Engineer: The target is small ribosomal subunit protein bS16: MVRIRLQRQGRRNAPFYRLNAIDQRTRRDGRVIEALGWFNPLEKDAEKQLSLNGERIQYWLSVGAQPTETVRDMLGRAELLPAKMKEQWEADRKHARDVVEQKKAAAEAEAAAAAAGEGEKAQG

The starting nanobody, numbered sequentially along its chain, is: DVQLVESGGGLVQPGGSLRLSCAASGDILFLNSMGWYRQAPGKQRELVATIRNDGSTEYADSVKGRFTISRDNAKNTVYLQMNSLRPEDTAVYYCNAELRFGGLFDDEYWGQGTLVTVSS

Predicted structure:
């Protein structure tokens, strides 16, 4: 089974990432089948921050390679996901946003209820 | 997407101190900067402090010398140490995160806000 994964390089406070197609059967060292790009989050020039080999990425996805969740998000934002995977990615993002909004609304309702209870006690 | 969870707000007397925290989770790989904004009643939201992923910081003039922003990269948490608080610092403080990915997108996320009240 082939996965598409970011491999972190650099120091804890100075990360650099390589995007690779990986043979999942390897454990400790990871066998890189093909280098697909890299990402330097510290680079200030956006045009120098990222390199993606779109053709090779799309090939590996077409033959069933499985991206990690973070890579799926990267590739969706880069418009490199095949249609079915893109649809699922967009649905998952919408669901996640909806859950966050629901939690915010619940927290606001709890805070409002607590404030109302305190005001009632102060008057009584 | 990124989720931001703020904490540390509350009521404090003038001259007092508070420490705000904001923990980021989700697509944290893309974090370019995090920071704090505040909005007082009847006013527009304004920048307080930011910290970039390279550690560089920026402060609003009104808080320089009193507030310090810092980050714990292991926890993906940003802190705002607020000292010598004044009634004018009373506001809802919002955590902000800016995500950036090689010119392909720039996204901005906001926390729910945490209330800071500076009053006798």
């Amino acid at each position: 089974m082939v996965r598409i994964r970011l491999q972190r390089q650099g120091r804890r406070n100075a990360p650099f990432y390589r995007l690779n197609a990986i043979d999942q059967r390897t454990r400790r060292d990871g066998r890189v089948i093909e280098a697909l790009g890299w990402f330097n989050p510290l680079e200030k020039d956006a045009e120098k921050q990222l390199s993606l080999n779109g053709e090779r990425i799309q090939y590996w996805l077409s033959v069933g390679a499985q991206p990690t969740e973070t890579v799926r998000d990267m590739l969706g934002r880069a418009e490199l996901l095949p249609a079915k995977m893109k649809e699922q990615w967009e649905a998952d993002r919408k669901h996640a946003r909806d859950v966050v909004e629901q939690k915010k609304a619940a927290a606001e309702a709890e805070a409002a209820a607590a404030a109302a209870g305190e005001g009632e006690k102060a008057q009584g | 997407d990124v989720q931001l969870v703020e904490s540390g707000g509350g009521l404090v007397q003038p001259g007092g101190s508070l420490r705000l925290s904001c923990a980021a989770s989700g697509d944290i790989l893309f974090l370019n900067s995090m920071g704090w904004y505040r909005q007082a009643p009847g006013k527009q939201r304004e920048l307080v402090a930011t910290i970039r992923n390279d550690g560089s910081t920026e402060y609003a003039d009104s808080v320089k010398g009193r507030f310090t922003i810092s980050r714990d990269n292991a926890k993906n948490t940003v802190y705002l140490q607020m000292n010598s608080l004044r009634p004018e610092d009373t506001a809802v403080y919002y955590c902000n995160a800016e995500l950036r990915f090689g010119g392909l997108f720039d996204d901005e996320y906001w926390g729910q806000g945490t209330l800071v009240t500076v009053s006798s």

How does it sit?

Analyst: All structures and outcomes here are computed, and none has been measured. The binder's Leu29 and Phe30 in CDR1, with Phe101 and Leu104 in CDR3, cover a hydrophobic patch that includes target Phe39, Leu50 and Met74. Binder Asn53, Arg100 and Gly102 hydrogen-bond to the target loop spanning Pro41 to Gln49. Binder Asp1, Asp27 and Asp107 form salt bridges with Arg77 on a target helix.

Engineer: What does D54Y+G103S+L104I do?

Analyst: The modelled interface improves, making this the current lead. In CDR2, Tyr54 gives up a salt bridge to target Lys44 and just brushes Leu42. In CDR3, Ser103 grazes target Glu47 as well as Ala46, while Ile104 keeps leucine's contacts with target Leu50 and Ala78 and adds Arg77. The differently branched side chain may fit better, but no swap is isolated.

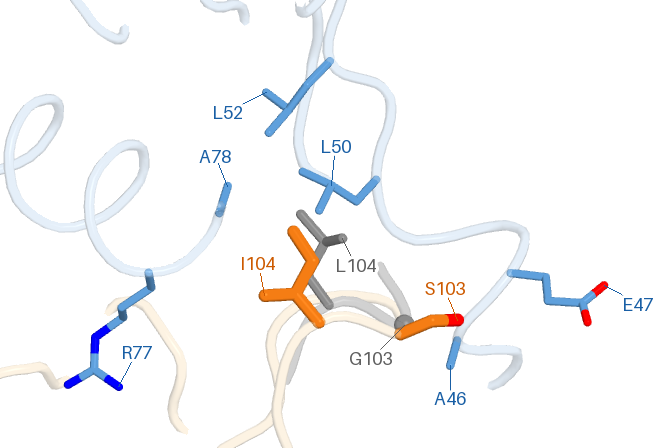
L104I and G103S near target Ala46, Leu50, Arg77 and Ala78, with old side chains gray, new ones orange and target residues blue. In every panel, a dashed line is a polar contact in that particular model; the text counts only contacts that most of the models share.

Engineer: And N53D+Y54G+G102D?

Analyst: Predicted binding is far weaker, so the lead stays. The variant cannot be placed reliably. In the lead, Asn53 hydrogen-bonds to target Pro41's backbone, and Gly102 uses its own backbone to bond to target Gln49. Acids may be poorly tolerated that close to the loop, though Tyr54's ring also disappears.

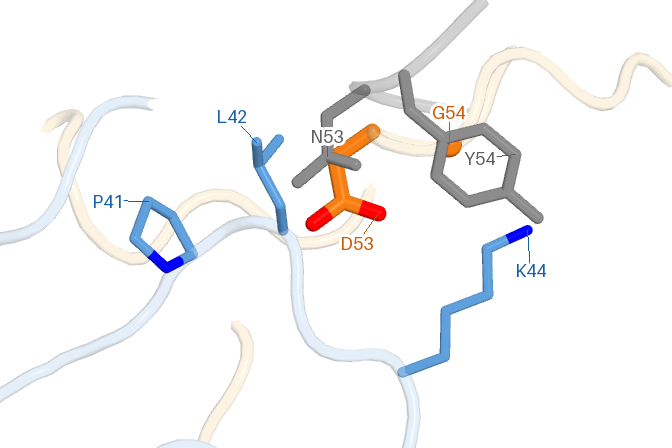
Y54G and N53D beside target Pro41, Leu42 and Lys44.

Engineer: What about F101L+F105Y in CDR3?

Analyst: Predicted affinity is higher, and both swaps carry forward. Leu101 meets target Phe39, Leu50 and Met74 just as phenylalanine did. Tyr105 keeps a ring against target Arg77 and adds a hydrogen bond to it, which may help offset the loss of binder Asp107's salt bridge there.

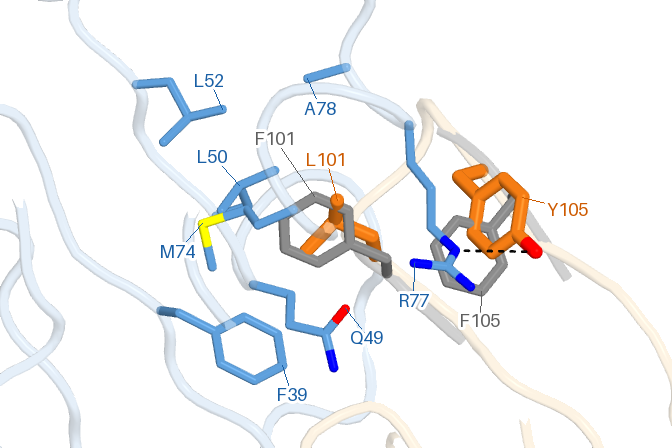
F101L and F105Y among target Phe39, Leu50, Met74 and Arg77.

Engineer: How does Y54W+L101F+Y105F fare?

Analyst: The modelled interface deteriorates, and the lead is unchanged. Trp54 reaches target Glu43 in addition to Lys44, where Tyr54 now rests, and Phe101 adds target Leu52. However, Phe105 lacks the hydrogen bond to target Arg77. Reversing the previous round could explain the decline, but tryptophan may contribute.

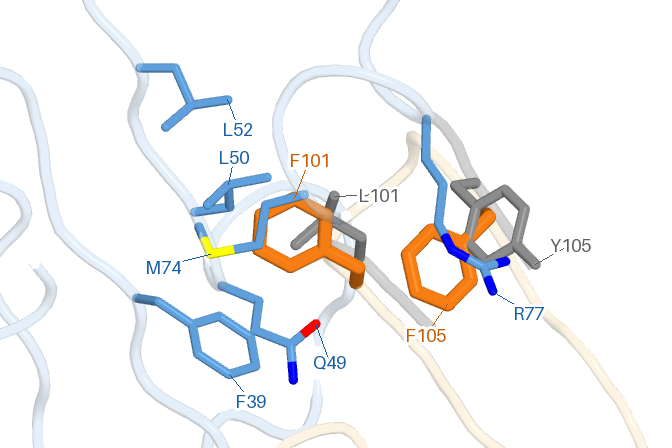
L101F and Y105F with target Phe39, Leu52, Met74 and Arg77.

Engineer: What comes of R52Y+D107E+E108D?

Analyst: Predicted binding is stronger, giving a new lead. Binder positions 52 and 108 have no consistent contact before or after, and Glu107 only skims target Arg93. Binder Leu99 settles against target Arg77, while Tyr105 loses its hydrogen bond there. Removing a positive charge near target Lys44 might help, but the contacts offer no clear explanation.

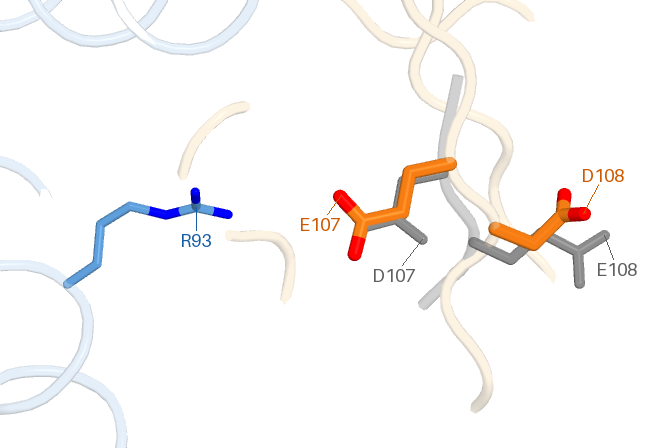
D107E and E108D with target Arg93.

Engineer: And R100F+L101S+G102M in CDR3?

Analyst: Predicted affinity is much lower, so none is kept. Arg100 had hydrogen-bonded to target Gln49 and the backbone of Glu43 and Lys44, whereas Phe100 merely leans on target Gln49 and Leu50. Ser101 loses leucine's hold on target Met74 and Arg77. The binder shifts and its Met102 takes over that surface, apparently without making up for the losses.

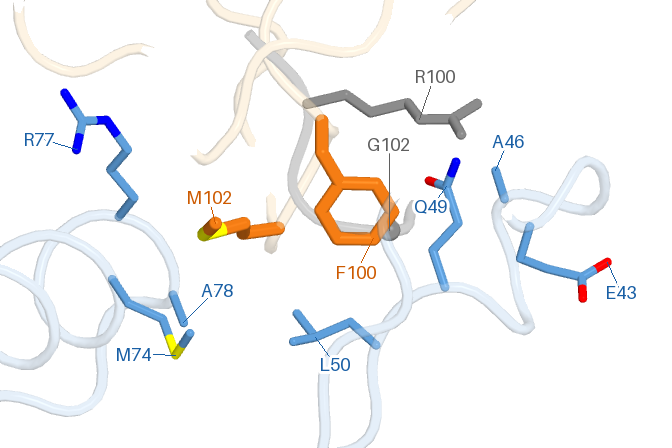
R100F and G102M near target Glu43, Gln49, Leu50 and Met74.

Engineer: What happens with I28T+L31I+S56D?

Analyst: Predicted binding is essentially unchanged, and the lead stays. Neither CDR1 position engages the target steadily, before or after. In CDR2, Asp56 gains a salt bridge to target Lys44 without a net benefit, perhaps because water competes well for such charges.

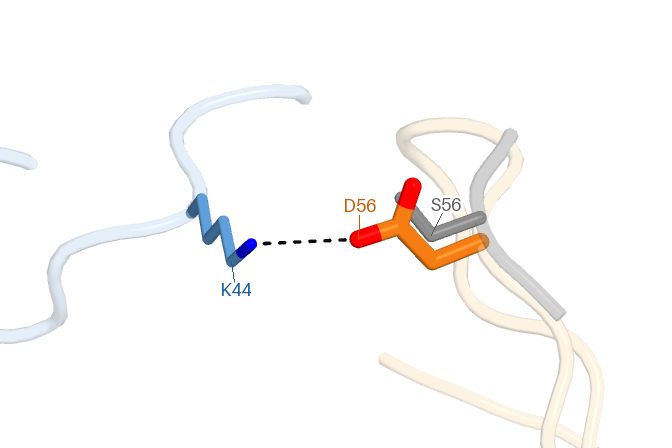
S56D beside target Lys44.

Engineer: How about Y52R+Y54D+E98R?

Analyst: This round gives weaker predicted binding and is set aside. Asp54 replaces tyrosine's packing against target Lys44 with a salt bridge, but Arg52 brings a positive charge close to that same lysine. Repulsion may offset the pairing. Binder position 98 has no lasting contact either way, although its charge reversal could matter.

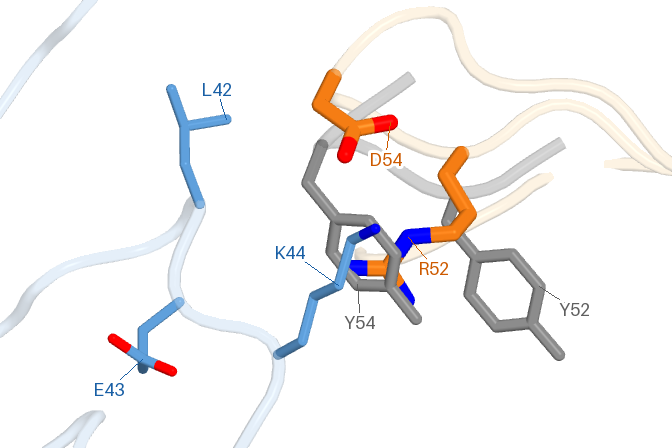
Y54D and Y52R beside target Leu42, Glu43 and Lys44.

Engineer: What does D27N+R100E+Y105R give?

Analyst: The modelled interface deteriorates sharply, with no dependable placement, and the lead holds. Judging from the lead, Asn27 removes a charge paired with target Arg77, and Arg105 puts a like charge beside that arginine. Glu100 cannot donate Arg100's hydrogen bonds to the target loop. Any of these could hurt.

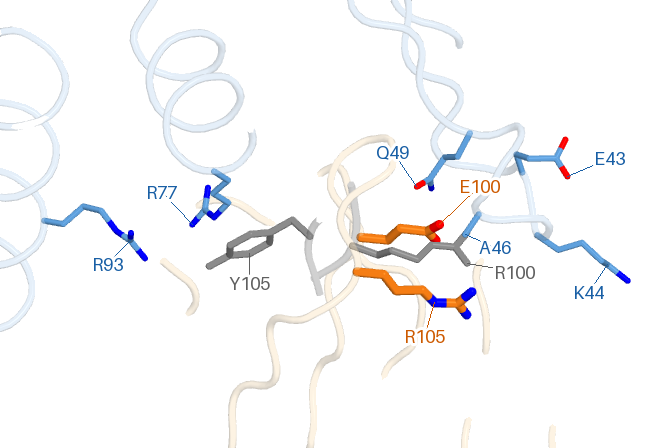
R100E and Y105R laid onto the earlier pose, with target Glu43, Lys44, Gln49 and Arg77.

Engineer: And D27F+Y54G+Y105N?

Analyst: Predicted affinity is lower, so these are dropped. Phe27 exchanges the salt bridge with target Arg77 for contact with Thr70 and Asp73. Gly54 has no side chain to lay against target Lys44, while Asn105 still touches target Arg77. Binder Glu107 and Tyr109 pick up polar bonds to that arginine, possibly cushioning the loss.

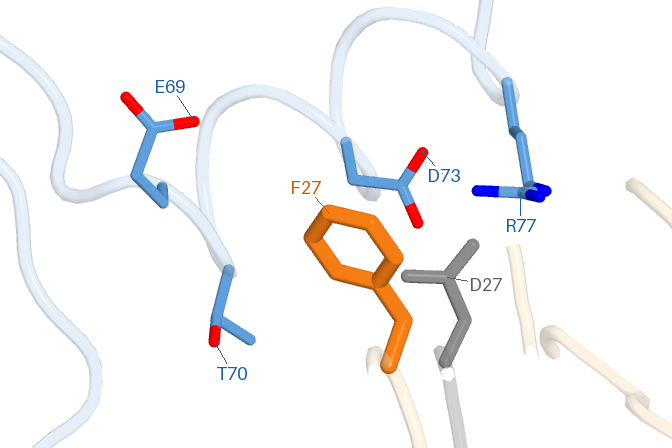
D27F near target Thr70, Asp73 and Arg77.

Engineer: Where does N32E+R100W+S103N land?

Analyst: Far below the current lead in predicted affinity, so it is discarded. Its position on the target is uncertain. In the lead, Asn32 has no regular partner, Ser103 shares a backbone hydrogen bond with target Ala46, and Arg100 grips the same loop. Tryptophan probably cannot reproduce that grip, though the other swaps may share the blame.

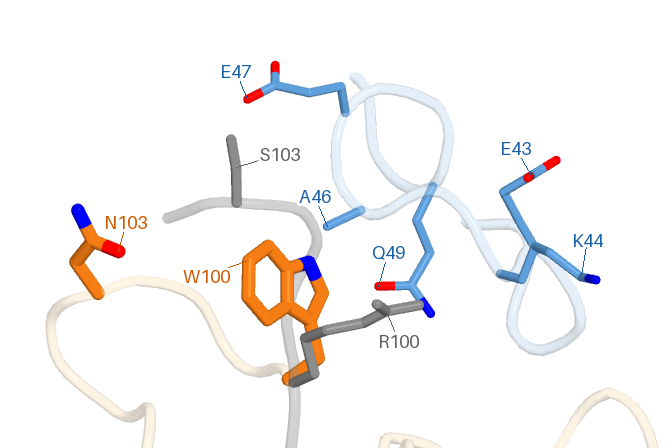
R100W and S103N laid onto the earlier pose, with target Glu43, Lys44, Ala46 and Gln49.

Engineer: What about L99R+L101N+Y105G?

Analyst: Predicted binding is much weaker, leaving the lead in place. Arg99 pairs with target Asp73 but presses its charge against target Arg77, where leucine was neutral. Asn101 hydrogen-bonds to that arginine but leaves target Met74, and Gly105 loses contact. Binder Asp1 and Asp27 also lose salt bridges. The new polar bonds seem a poor trade.

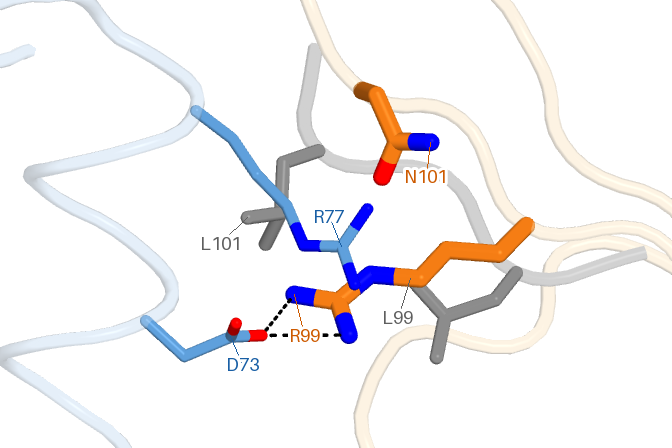
L101N and L99R near target Asp73 and Arg77, with the old binder laid onto the new pose.

Engineer: How does F30L+N53L do?

Analyst: The modelled interface deteriorates greatly, and neither swap is kept. No trustworthy arrangement emerges. The lead's Phe30 spans target Phe39, Thr70 and Met74, a space leucine may underfill. Leu53's side chain cannot hydrogen-bond to target Pro41 as asparagine's can. The two effects cannot be separated.

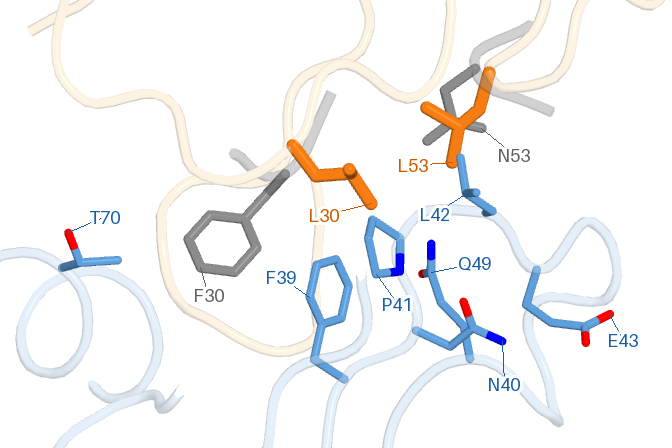
F30L and N53L laid onto the earlier pose, with target Phe39, Pro41 and Thr70.

Engineer: And Y105D+Y109E in CDR3?

Analyst: Predicted affinity is far lower, and the lead stands. Its Tyr105 lies against target Arg77, and its Tyr109 lightly touches target Arg77 and Arg93. Acids might look like natural partners for those arginines, yet the variant finds no reliable fit. Lost ring surface, or repulsion from binder Glu107 and Asp108, could be responsible.

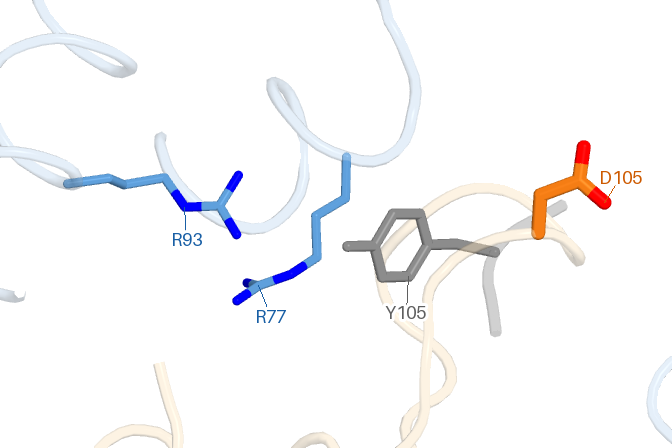
Y105D laid onto the earlier pose, with target Arg77 and Arg93.

Engineer: What does N32Y+Y52R+Y54D do?

Analyst: Predicted binding is far weaker, so the lead remains. The placement is too uncertain to read new contacts. The CDR2 pair again removes Tyr54's ring from target Lys44 and restores a nearby arginine. That pair did less badly alongside E98R, suggesting that a bulky Tyr32 adds harm, even though Asn32 makes no steady contact.

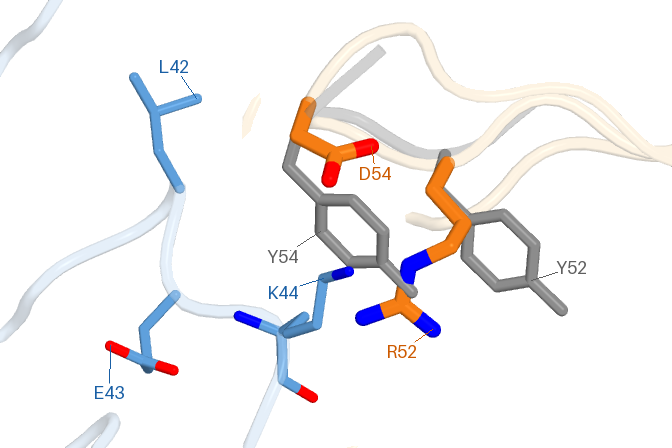
Y54D and Y52R laid onto the earlier pose, with target Leu42, Glu43 and Lys44.

Engineer: Which design is best overall?

Analyst: The one carrying R52Y+D54Y+F101L+G103S+L104I+F105Y+D107E+E108D. Its interface is confidently modelled, and its predicted binding is far stronger than the start's. Its sequence is: DVQLVESGGGLVQPGGSLRLSCAASGDILFLNSMGWYRQAPGKQRELVATIYNYGSTEYADSVKGRFTISRDNAKNTVYLQMNSLRPEDTAVYYCNAELRLGSIYDEDYWGQGTLVTVSS

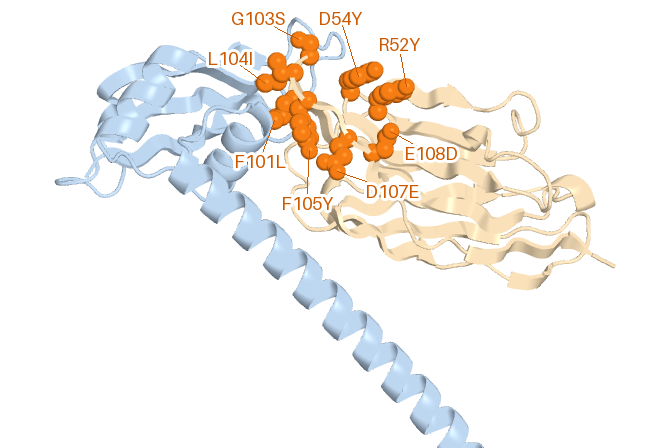
The whole final complex, with the target pale blue, the binder pale orange and side chains that differ from the start as orange spheres.

Engineer: So what does this target want from a binder?

Analyst: Because the swaps come in groups, the preferences are inferences. The predictions favor hydrophobic cover over target Phe39, Leu50, Met74 and Ala78, supplied by the binder's aromatic Phe30 and aliphatic Leu101 and Ile104. Along the target loop, they favor hydrogen-bond donors at binder Asn53 and Arg100, small residues bonding through their backbones at 102 and 103, and Tyr54 against target Lys44. Around target Arg77, they favor the binder's acidic Asp27 together with packing from Leu99 and Tyr105.

They disfavor combinations that replace binder Arg100 or Asn53, shrink Phe30, make position 101 polar, strip the ring from 105 or return arginine to 52. An extra salt bridge is no guarantee of higher predicted affinity, especially when packing is given up to make it.